Researcher: The target is the transposase IS30-like HTH domain-containing protein from Methanocorpusculum labreanum.

Target sequence: MRHWYDFPELLDRRKLKGLVDAGLSVRELSVREGCSRQCVVTALNRHGLTAKGQRGVMPRFLGRRKG

Starting nanobody, numbered sequentially: QVQLVESGGGPVEAGGSLRLSCAASGRTGSIPLLAWFRQAPGKEREFLSVLSWSSGVTSIADSVKGRFTMSRDPAKITVYLQMNGLKPEDTAVYYCAAETFDSGGYIGGEGAYDDWGQGTQVTVSS

Folding the sequences together gives this model.
């Protein structure tokens, strides 16, 4: 089983941010990477990024980014 | 608990190179992420890079991209930071850190990492 950190474009923040900035949604990232939407959301959260189609996540994760 | 020991620091002239090592021991069977941070005097710890142990995939901070590279030795639980083109502003204590449990935190933040080494000093003279 591959984890989010085993996907080069998901672990490399620069690459992932580039895809997010280009407007790829969570679904589009999931299809592109060949991994679940959960896998993509996990990667986005671990990098402090948000993509289209990602819901209800930002307020809870702001405190974790400081910790 | 994972024990981390950094080595390879020391004095170096501007423009020079160093390779830092971080050897892991203890409960190493579930280390998904290993990272390098540094702390210059009077500053907060700065994220430099992270490596996925299982795949060897890395991410490097923009501030050191093109000069620093992270790698691993698959034969042992050891990661490296290759530092080229060193500048006086790279002078800092360099730390290795491991995430051994899912913290859910931002991986560029020190709070995401459970275990830390004591650090190795890098001093770059002009």
């Amino acid at each position: 089983m591959r984890h989010w950190y085993d996907f080069p474009e998901l672990l490399d923040r620069r690459k992932l941010k580039g895809l997010v900035d280009a407007g790829l949604s969570v679904r589009e990232l999931s299809v592109r990477e060949g991994c679940s939407r959960q896998c993509v959301v996990t990667a986005l959260n671990r990098h402090g990024l948000t993509a289209k189609g990602q819901r209800g996540v930002m307020p809870r994760f702001l405190g974790r980014r400081k910790g | 608990q994972v024990q981390l020991v950094e080595s390879g620091g020391g004095p170096v002239e501007a423009g020079g190179s160093l390779r830092l090592s971080c050897a892991a021991s203890g409960r190493t069977g579930s280390i998904p992420l290993l990272a390098w941070f540094r702390q210059a005097p009077g500053k907060e710890r700065e994220f430099l890079s992270v490596l996925s142990w299982s795949s060897g995939v890395t991410s490097i901070a923009d501030s050191v991209k093109g000069r620093f590279t992270m790698s691993r030795d698959p034969a042992k639980i050891t990661v490296y930071l290759q530092m080229n083109g060193l500048k006086p502003e790279d002078t800092a204590v360099y730390y290795c850190a491991a995430e051994t449990f899912d913290s859910g935190g931002y991986i560029g933040g020190e709070g995401a990492y459970d275990d830390w080494g004591q650090g190795t000093q890098v001093t770059v003279s002009s």

Modeller: Every structure and outcome here is a computed prediction, not a measurement.

Researcher: Nanobody G111, in CDR3, has no stable contact with the target. What's the predicted binding outcome of G111S?

Modeller: No meaningful shift. Serine finds no partner either, although nanobody D102 gains a hydrogen bond to target W4. The starting design remains the template.

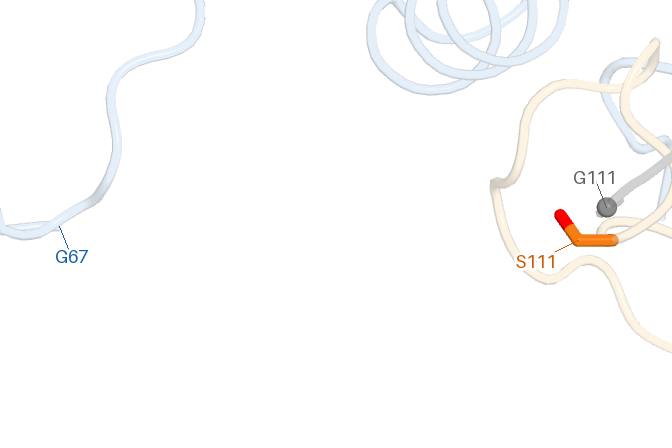
G111S near target G67, with the old side chain gray, the new one orange and target residues blue. Here and below, any dashes link polar atoms that lie close in one sampled model; the text counts only contacts that most of the models share.

Researcher: P32, in CDR1, rests against target Y5. Is the P32E mutant an improvement or a regression?

Modeller: Neither; it is predicted to perform on par, so the template stays. Glutamate packs against Y5 and hydrogen-bonds to it, and nanobody S59 reaches target L11. However, nanobody S52 loses its bond to the Y5 backbone, which may offset those gains.

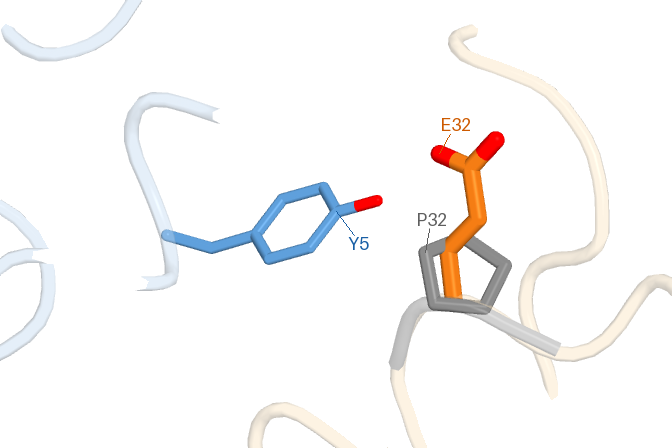
P32E beside target Y5, with the old binder laid onto the new pose.

Researcher: T58, in CDR2, only grazes target L11 and D12. True or false: T58A changes predicted binding very little.

Modeller: True. Alanine still brushes L11, and threonine's hydroxyl seems dispensable. The change is not kept.

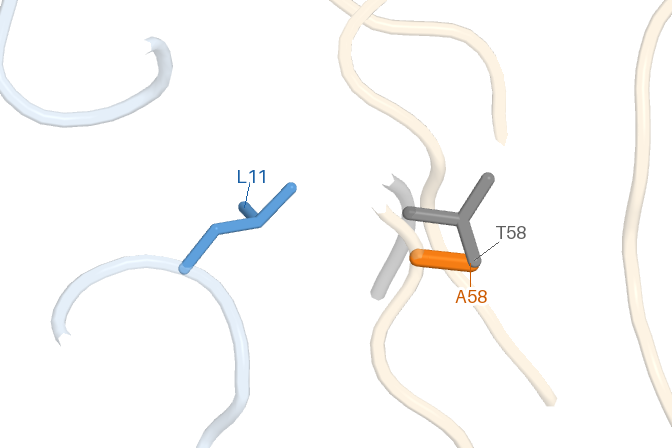
T58A with target L11.

Researcher: I107, in CDR3, lies against target W4, R46 and H47, and its backbone hydrogen-bonds to that of R46. What's the verdict on I107Y?

Modeller: Unfavorable: weaker predicted binding, so isoleucine stays. The mutant has no reliable modelled pose, but a plausible explanation is that the larger ring fits poorly where isoleucine nestles.

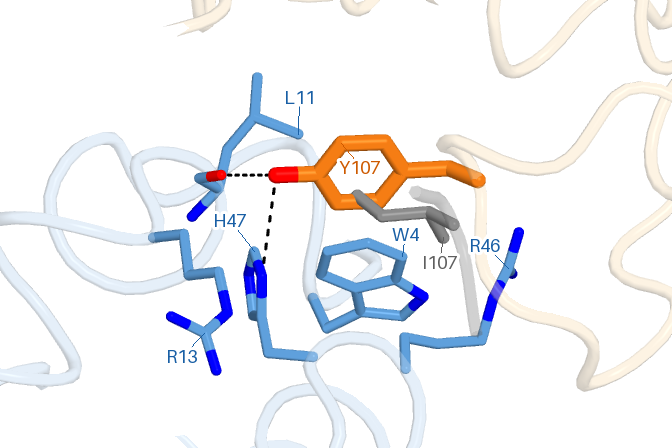
I107Y with target W4, L11, R13, R46 and H47.

Researcher: Back at G111, which has no lasting target contact, is G111A likely to gain or lose affinity?

Modeller: Likely neither; predicted affinity holds. Like serine, alanine engages nothing, suggesting that small residues are interchangeable here. The template is unchanged.

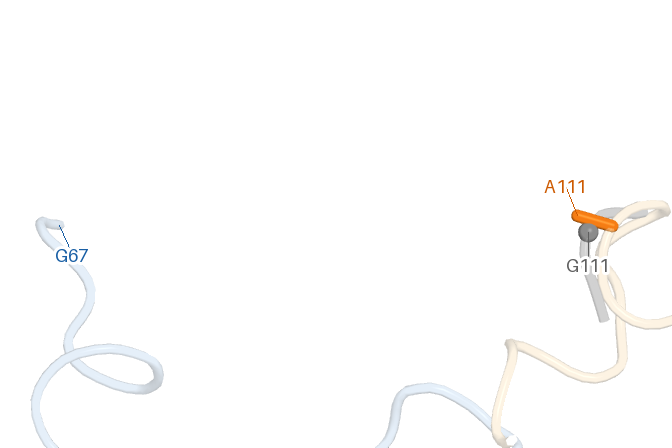
G111A near target G67.

Researcher: V57, in CDR2, packs against target P8 and L11. What does V57I do to predicted binding?

Modeller: It improves it. Isoleucine keeps both contacts and extends to target D6 and F7, so its extra carbon may cover this largely nonpolar patch more fully. This mutant becomes the template.

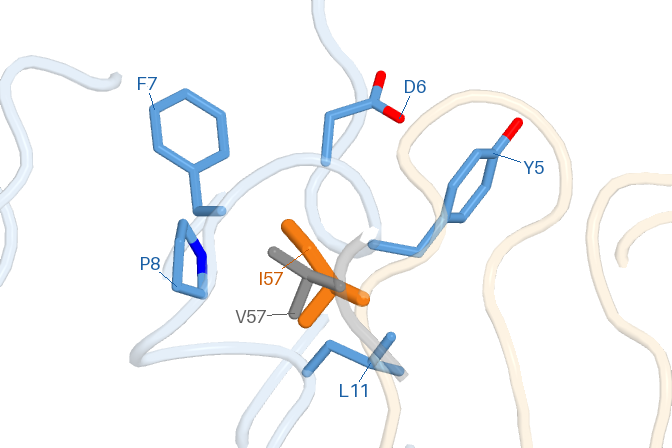
V57I with target Y5, D6, F7, P8 and L11.

Researcher: Next door, T58 makes only glancing contact with target L11 and D12. Is T58S better or worse than the new template?

Modeller: A predicted regression, so threonine stays. No dependable pose emerges, and the old contacts don't explain the loss. Alanine is tolerated on the earlier template, so the missing methyl group alone is an unconvincing reason.

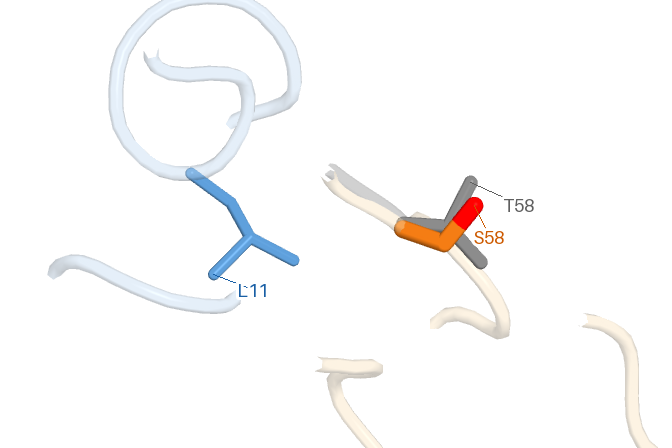
T58S with target L11.

Researcher: S59, in CDR2, touches target D12 and hydrogen-bonds to the backbone of target R13. True or false: S59D makes little difference to predicted binding.

Modeller: True. Aspartate keeps the bond and packs against target L11 and D12, but brings its negative charge close to that of D12. Packing and repulsion may cancel, and the template keeps serine.

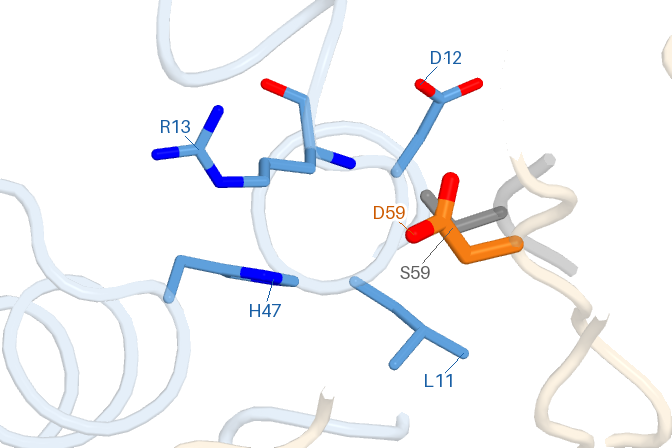
S59D with target L11, D12, R13 and H47.

Researcher: E99, in CDR3, forms a salt bridge with target R46. What's the verdict on E99Q?

Modeller: Favorable: stronger predicted binding. Yet glutamine has no persistent target contact, and nanobody G105 loses its backbone hydrogen bond to R46. The contacts don't explain the gain, though removing the charge might let the loop settle differently. E99Q joins V57I in the template.

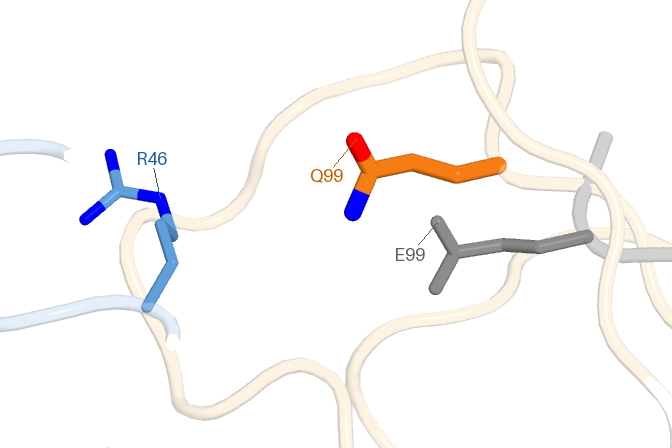
E99Q with target R46.

Researcher: Returning to P32, which sits against target Y5, is P32R likely to gain or lose affinity?

Modeller: A large gain is predicted, and the template takes P32R. Arginine still packs against Y5, while the interface shifts elsewhere. Nanobody V50 meets target L11, and nanobody S55 touches and hydrogen-bonds to target D6. Nanobody S52 and S59 lose their bonds to the target backbone, and nanobody Y106 leaves target H47.

Arginine's positive charge may suit the aromatic ring and the acidic D6 beside it. Glutamate brings no gain on the starting template, so simply removing proline is probably not enough.

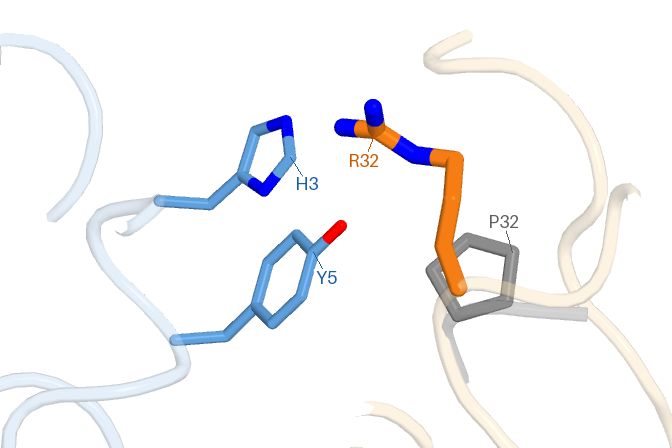
P32R with target H3 and Y5.

Researcher: Y106, in CDR3, now leans on target G48. What's the predicted outcome of Y106L?

Modeller: No real shift. Leucine packs against target R46 and H47 instead, apparently an even trade, so the ring seems optional. The template retains tyrosine.

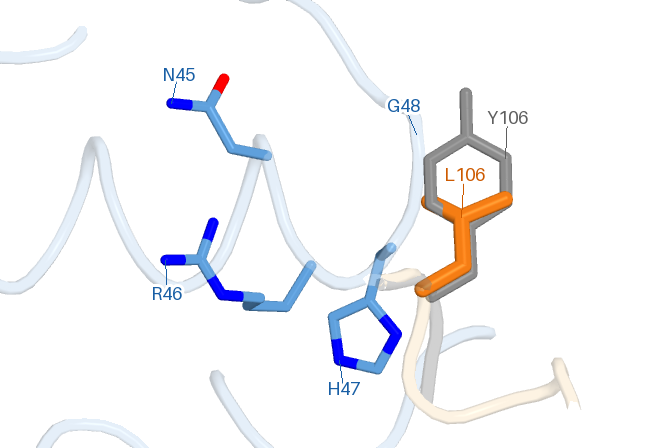
Y106L with target N45, R46, H47 and G48.

Researcher: S103, in CDR3, has no consistent contact with the target. Is S103T an improvement or a regression?

Modeller: Neither; predicted binding is on par. Threonine also stays clear of the target, so its added methyl probably has nothing to grip. The change is left out.

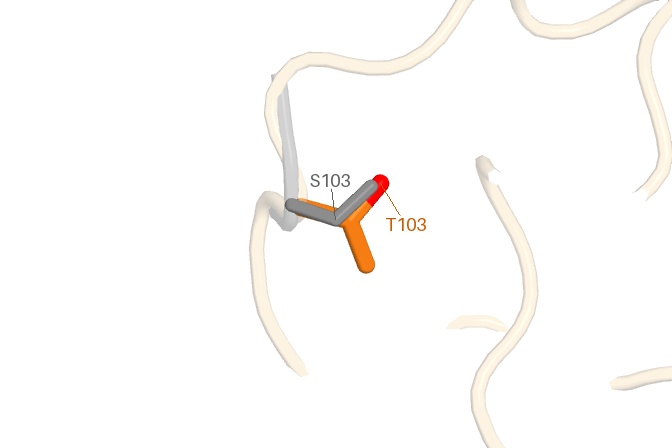
S103T, with no target residue close enough to draw.

Researcher: G29, in CDR1, also lacks a stable target contact. True or false: G29S hardly alters predicted binding.

Modeller: True. Serine makes none either, as expected away from the interface. The template stands.

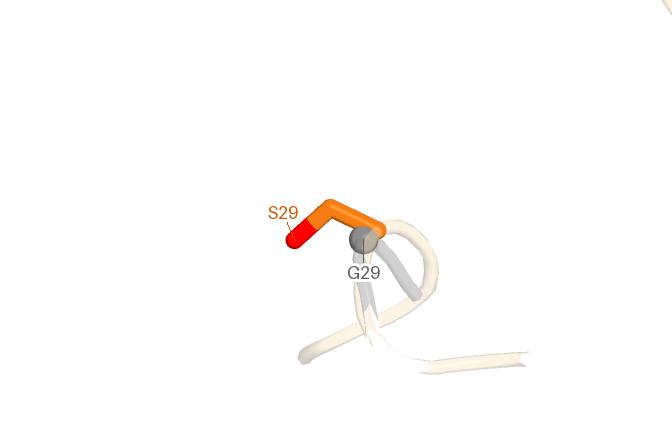
G29S, with no target residue close enough to draw.

Researcher: G104, in CDR3, just brushes target R46. What's the verdict on G104D?

Modeller: Strongly unfavorable: much weaker predicted binding, so glycine stays. Aspartate only skims R46, with no salt bridge. Nanobody S103 gains a backbone hydrogen bond to R46 and nanobody I107 packs against it, but nanobody V50 and S59 lose their packing on target L11 and D12, respectively. The loop may need glycine's flexibility or small size to seat the rest of the binder.

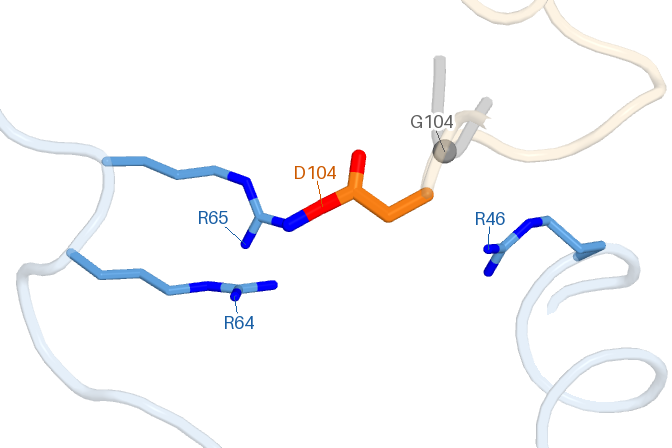
G104D with target R46, R64 and R65.

Researcher: D102, in CDR3, forms a salt bridge with target R46 in this template. Is D102P likely to gain or lose affinity?

Modeller: It is predicted to lose a great deal, and is not kept. Proline has no lasting target contact, nanobody V50 leaves target L11, and nanobody I107 leaves target H47. New hydrogen bonds, from nanobody S59 to the target L11 and R13 backbones and from the nanobody S103 backbone to R46, don't compensate. The lost charge pair and a stiffened loop could both contribute, and this mutant can't separate them.

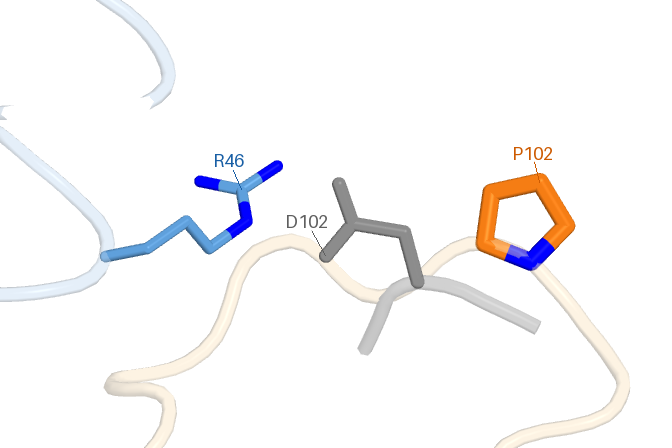
D102P with target R46.

Researcher: I57 covers target D6, F7, P8 and L11. What's the predicted outcome of reverting it with I57V?

Modeller: No meaningful shift, and the template keeps isoleucine. Valine again touches only P8 and L11. The extra reach that seems helpful earlier may matter less once Q99 and R32 are present.

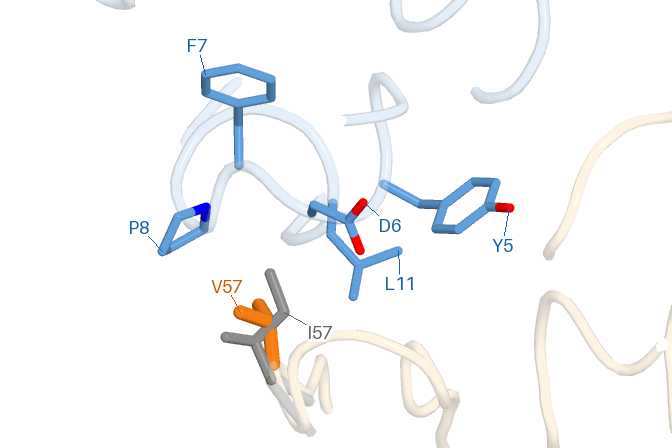
I57V with target Y5, D6, F7, P8 and L11.

Researcher: Which design is best overall?

Modeller: The one carrying P32R, V57I and E99Q, which has a confidently modelled interface and is predicted to bind far better than the start.

Final sequence: QVQLVESGGGPVEAGGSLRLSCAASGRTGSIRLLAWFRQAPGKEREFLSVLSWSSGITSIADSVKGRFTMSRDPAKITVYLQMNGLKPEDTAVYYCAAQTFDSGGYIGGEGAYDDWGQGTQVTVSS

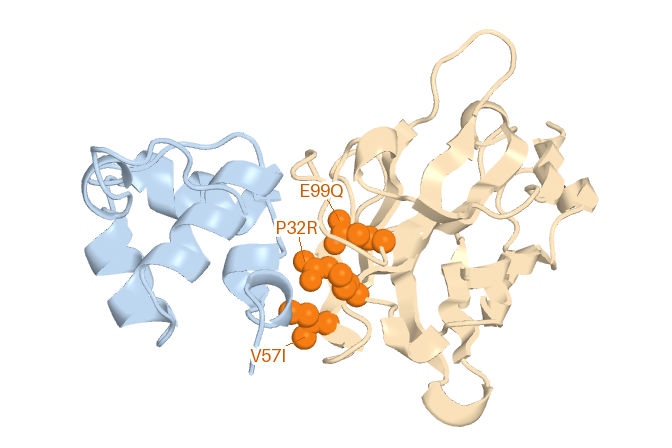
The final complex, with the target pale blue, the binder pale orange and side chains that differ from the start as orange spheres.

Researcher: What does this target want from a binder?

Modeller: The predictions favor covering target Y5 with nanobody R32 and L33, with arginine at 32 giving the largest gain. Target D6 takes hydrogen bonds from the small hydroxyl side chains of nanobody S52, S54 and S55. The patch around target P8 and L11 suits branched nonpolar residues: nanobody V50, and isoleucine or valine at 57. Framework D62 pairs with target R14, though no mutant tests it.

In CDR3, the predictions favor aspartate at 102 to pair with target R46, neutral glutamine over glutamate at 99, glycine at 104, and isoleucine at 107 against target W4 and H47. Nanobody positions 29, 59, 103, 106 and 111 tolerate the changes tried without benefiting. The changes to avoid are tyrosine at 107, serine at 58 and, above all, proline at 102 or aspartate at 104.